# Side-chain swaps in a nanobody against an ATP synthase subunit domain

The target is the ATP synthase F1 complex delta/epsilon subunit N-terminal domain-containing protein from the Patescibacteria group.

Target sequence: MAVQNTFHLVVASVGEKRFDGPAVSVTFPGTDGELTVLAHHEPFVTTLKAGTITIRGGEDGAKNIPIEGGVLEVSGNRAVVLL

Starting nanobody (numbered sequentially, like the target): QVQLQESGGGLVQPGGSLRLSCAASGRIPSNALMSWFRQAPGKEREFVAVASWVGGSTFYADSVQGRFTVSRDDAKNTVYLQMNSLKPEDTAVYYCAIINFPSEYSTEIYWGQGTQVTVSS

All structures and changes in binding described here were predicted by computer, and none was measured in the lab.

## CDR3 at the target's H8 and D20

The first design made the swap T107L in the nanobody's CDR3. T107 hydrogen-bonded to target H8 and D20, rested against V10, and made backbone hydrogen bonds with K17 and D20. In silico, the variant fell far short of the starting design, and no reliable binding mode emerged. Leucine is bulkier and lacks threonine's hydroxyl, so it probably could not fill this polar anchoring role.

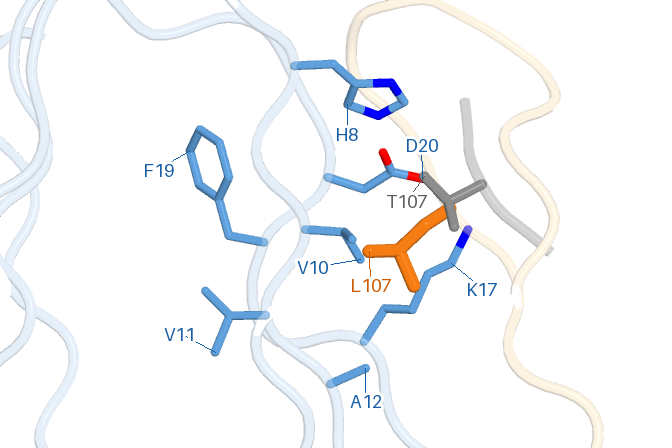
T107L laid onto the earlier pose, with the old side chain gray, the new one orange, and target residues including H8, V10, K17 and D20 blue. Throughout, dashed lines are the polar contacts of just the one model drawn; the text goes by what most predictions agree on, which may be fewer bonds.

T107W put an aromatic ring in place of the same hydrogen-bonding threonine. It too underperformed the start badly, with no convincing placement on the target. Both results suggest a snug site suited to a small polar residue.

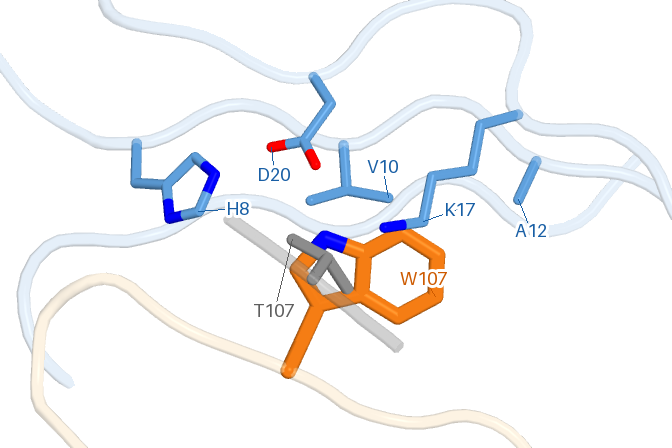
T107W beside target H8, V10, A12, K17 and D20.

## CDR1 and the target's hydrophobic strands

S35Y replaced a serine that only grazed target L82. This design outperformed the start in silico and became the best design so far. The tyrosine settled against L82, as did the nanobody's W111. The ring likely filled space that serine had left empty over a hydrophobic surface.

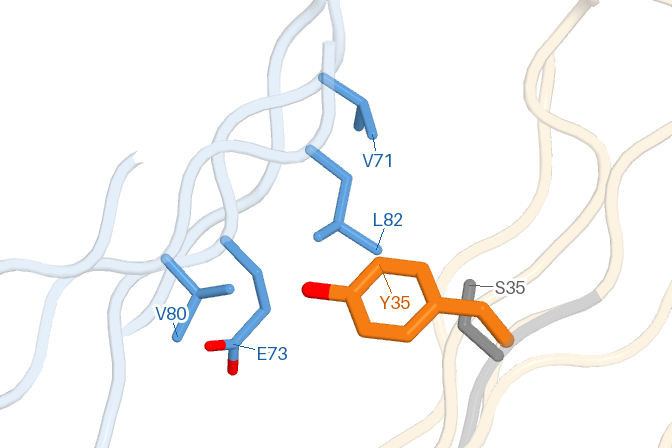
S35Y with target V71, E73, V80 and L82.

With Y35 kept, L33Y changed a leucine lying against target E73 and V80. The result underperformed the best design so far. Tyrosine kept E73 and hydrogen-bonded to target S75 but left V80. Despite some new contacts elsewhere, the nanobody's F37 lost target V71, and its T107 lost the backbone bond to D20. The larger ring may have nudged the binder out of its fit.

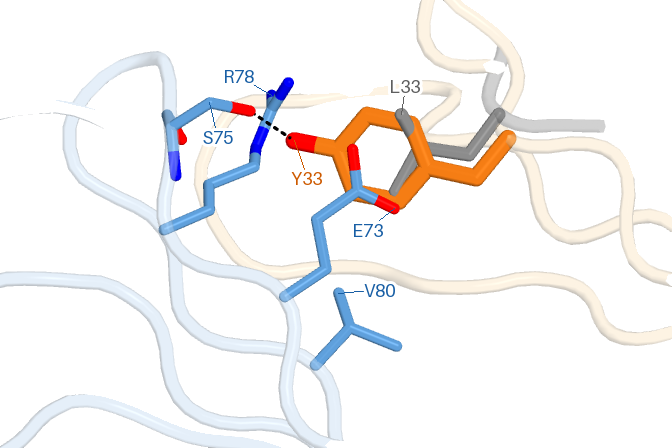
L33Y with target E73, S75, R78 and V80.

## The CDR3 loop and its neighbors

Y105S removed a ring that lay on target G21 and P22. Predicted performance held level with the S35Y design, which stayed in place. Serine merely brushed target H8 and D20, so the ring's packing apparently added little.

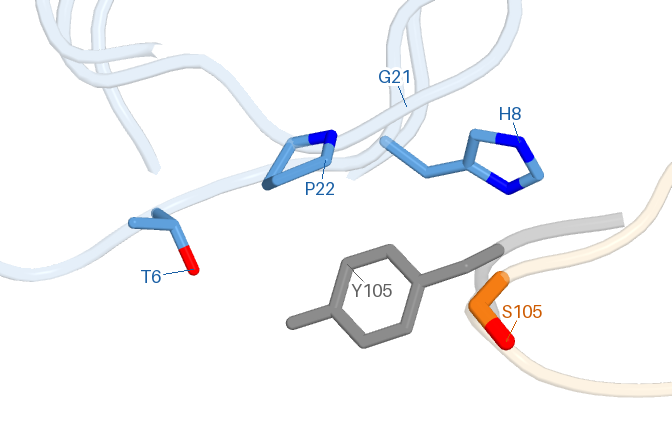
Y105S with target T6, H8, G21 and P22.

Next came F59W/F101Q/S106T. F59, in CDR2, sat on target F44 and V45, F101 covered R78 and V80, and S106 skimmed H8 and D20. The trio underperformed the best design so far by a wide margin and gave no dependable pose. Crowding at 59 or losing the ring at 101 could be responsible, but the effects cannot be separated.

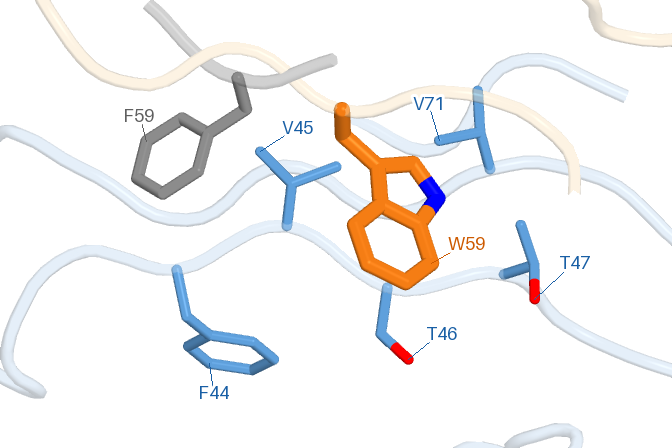
F59W with target F44, V45, T46, T47 and V71.

F101P changed only the phenylalanine over target R78 and V80. In silico, it underperformed heavily. Proline hardly reached R78 and lost V80, while the nanobody's E104 and Y105 let go of target H8 and P22, respectively. Proline offers less surface and restricts the backbone, and either could have unsettled the loop.

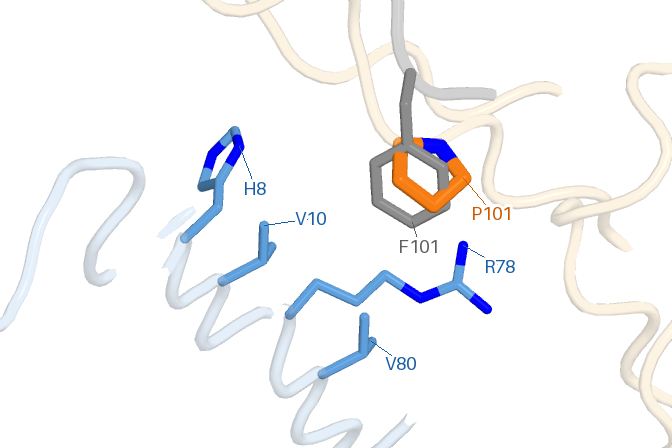
F101P with target H8, V10, R78 and V80.

## The patch around target V80 and L82

L33G/Y35M/I99S altered the leucine on target E73 and V80, plus two residues resting on L82. This combination greatly underperformed the best design so far. Methionine still reached L82, but glycine made no lasting contact and serine only brushed V80. The binder shifted, and its F37 came off target V71. Removing so much nonpolar bulk probably weakened the center of the interface, though no single swap can be blamed.

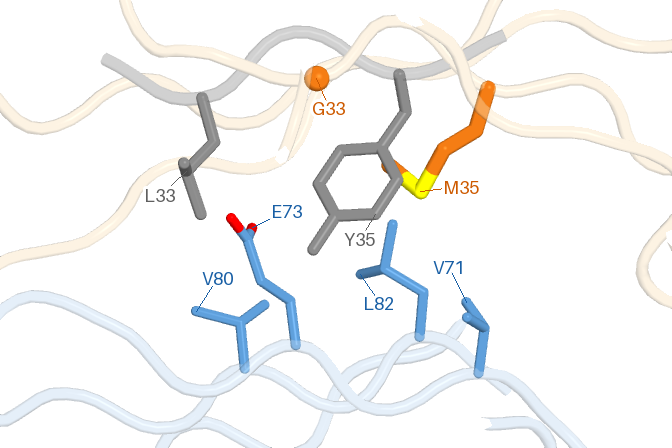
Y35M and L33G with target V71, E73, V80 and L82.

## CDR3 positions 104 to 106

In E104S/Y105Q/S106L, the outgoing residues provided a backbone hydrogen bond to target H8, packing on G21 and P22, and a faint touch on H8 and D20, respectively. The design roughly matched the best design so far and was not kept. Leucine leaned on target D20, while the other two made no persistent contact. This stretch appeared tolerant of quite different chemistry.

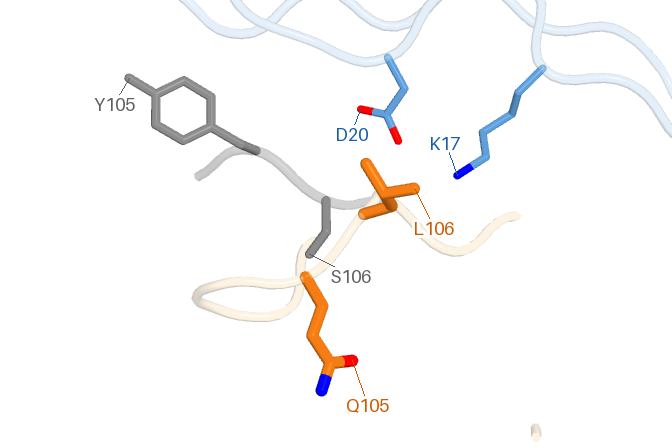
Y105Q and S106L near target K17 and D20, with the old binder laid onto the new pose.

## Position 35 and CDR3

Y35S/Y105P/I109V replaced residues lying on target L82, G21/P22 and K17, respectively. It severely underperformed the best design so far, and its placement was uncertain. Returning to serine presumably gave up the earlier gain, but the starting design had held a pose with S35. Proline's backbone constraint or the shorter valine may therefore have contributed.

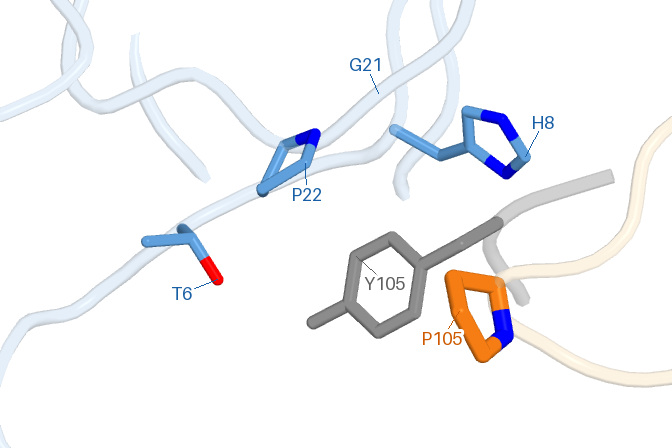
Y105P with target T6, H8, G21 and P22.

Y35E exchanged the ring on target L82 for a carboxylate. The design underperformed sharply in silico, with no trustworthy pose. Burying a negative charge beside target V71 and L82, and near the acidic E73, would likely be costly.

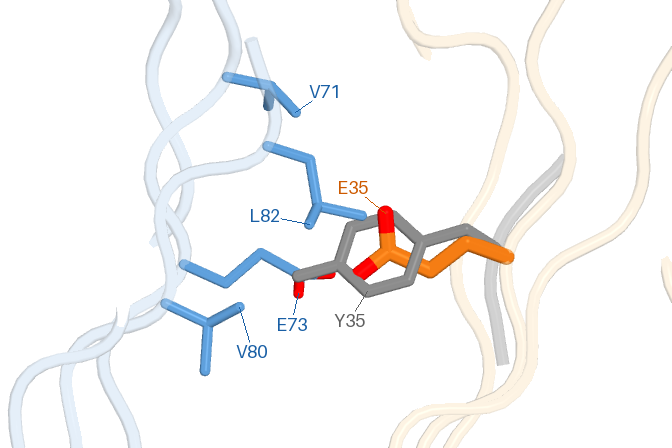
Y35E with target V71, E73, V80 and L82.

## CDR3 along target K17, D20 and R78

S106N replaced the serine that skimmed target H8 and D20. It neither outperformed nor underperformed the S35Y design, which remained the reference. Asparagine made only glancing contact with target K17 and D20, consistent with a position at the rim.

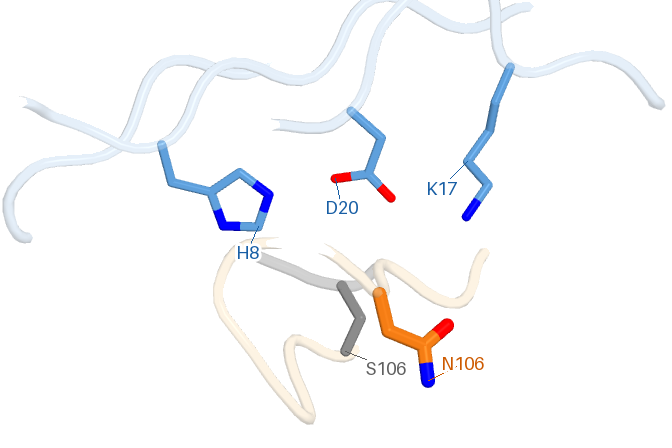
S106N with target H8, K17 and D20.

F101Y added a hydroxyl to the ring covering target R78 and V80. The variant underperformed the best design so far. Tyrosine stayed on R78 and hydrogen-bonded to target E73, but it left V80 and the binder moved. The nanobody's E104 and T107 both lost hydrogen bonds to target H8. Satisfying the hydroxyl may have drawn the loop out of a better arrangement.

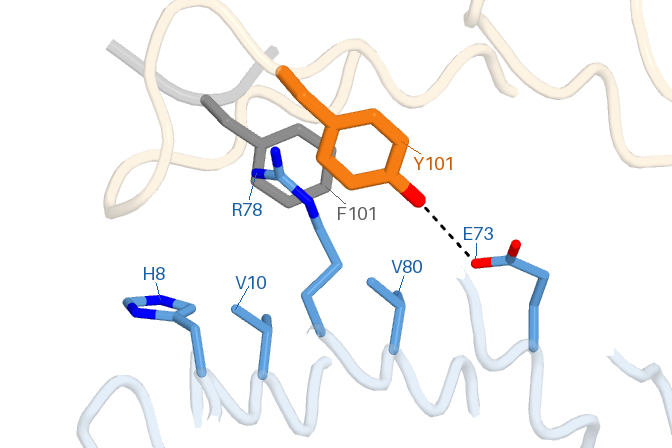
F101Y with target H8, V10, E73, R78 and V80.

S106D introduced a charge where serine lightly touched target H8 and D20. In silico, it was on a par with the best design so far and was set aside. Aspartate formed a salt bridge with target K17 but also sat close to the negative D20, so attraction and repulsion may have canceled.

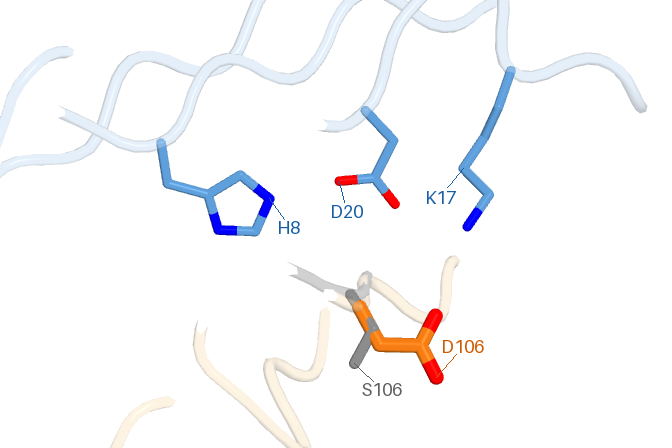
S106D with target H8, K17 and D20.

## CDR1 and CDR3 together

L33Y/S106G/T107L changed the leucine on target E73 and V80, the serine near H8 and D20, and the threonine bonded to H8, K17 and D20. It underperformed the S35Y design drastically and yielded no credible pose. T107L had done the same alone in the starting design, making it the likeliest cause.

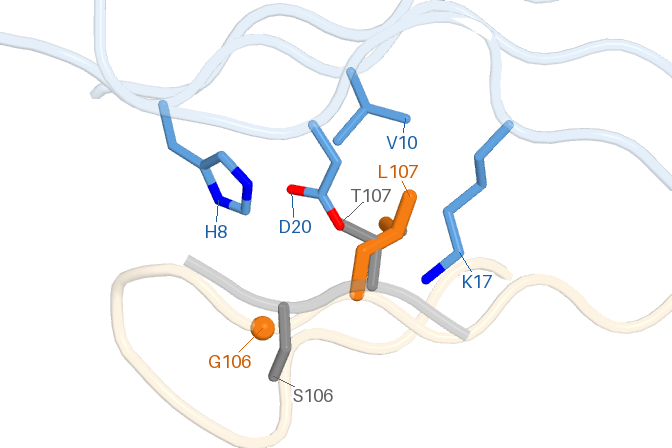
T107L and S106G with target H8, V10, K17 and D20.

## Along the CDR3 loop

I99V/S103Q/Y105A replaced an isoleucine on target L82, a serine just reaching H8, and the tyrosine on G21 and P22. Together they outperformed the S35Y design in silico, and all three were carried forward. Valine still lay against L82, glutamine and alanine had no stable target contact, and the nanobody's E104 lost its backbone bond to H8. These contacts do not explain the gain, and no one swap can be credited.

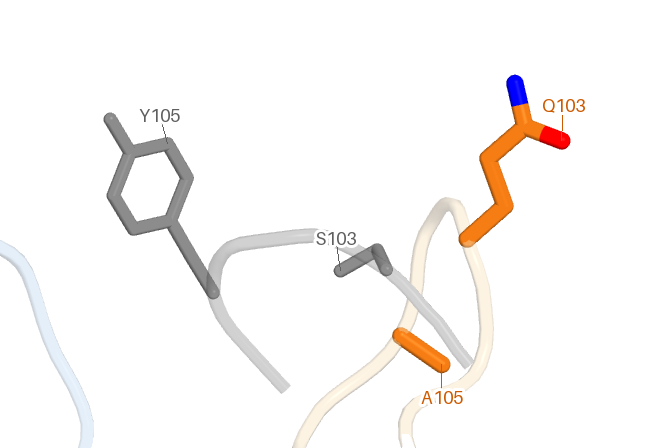
Y105A and S103Q, with the old binder laid onto the new pose and no target residue close enough to draw.

On that background, S106P replaced a serine that now grazed target K17 and D20. It outperformed the best design so far and was kept. Proline touched those residues just as lightly, and the nanobody's V99 lost its packing on target L82, so contacts again offer no explanation. Proline may have stiffened the loop in a shape that presents the neighboring T107 well.

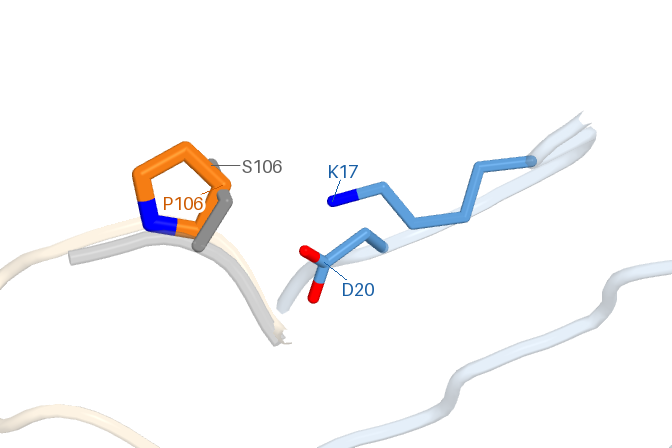
S106P with target K17 and D20.

## What this target wants from a binder

The best design overall carried S35Y/I99V/S103Q/Y105A/S106P. It far outperformed the start in silico, and its interface was predicted with confidence.

Final sequence: QVQLQESGGGLVQPGGSLRLSCAASGRIPSNALMYWFRQAPGKEREFVAVASWVGGSTFYADSVQGRFTVSRDDAKNTVYLQMNSLKPEDTAVYYCAIVNFPQEAPTEIYWGQGTQVTVSS

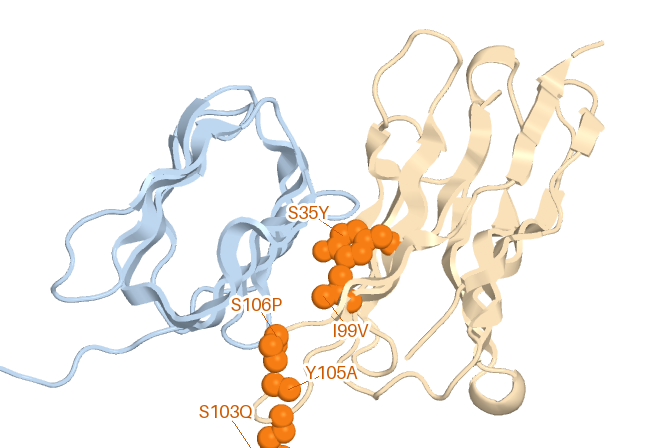
The whole final complex, with the target pale blue, the nanobody pale orange and the side chains that differ from the start as orange spheres.

The predictions favor broad nonpolar cover of target V45, V71, V80 and L82. Tyrosine at nanobody position 35 lay on V71 and L82, while leucine at 33 and phenylalanine at 101 covered V80. The nanobody's F37, F47, V50, F59 and W111 completed this surface, with I109 on target K17 and R45 bonded to the backbone of L83, though none of these was varied alone.

They also favor a small polar anchor, threonine at 107, bonded to target H8, K17 and D20. Nanobody positions 103 to 106 needed little direct contact, and the best modeled version had alanine at 105 and proline at 106.

The changes the predictions disfavor are bulk at 107, a negative charge at 35, proline at 101, and joint trimming of the residues over target V80 and L82. Tyrosine at 33 or 101 was also disfavored, each gaining a hydrogen bond while giving up its packing on target V80.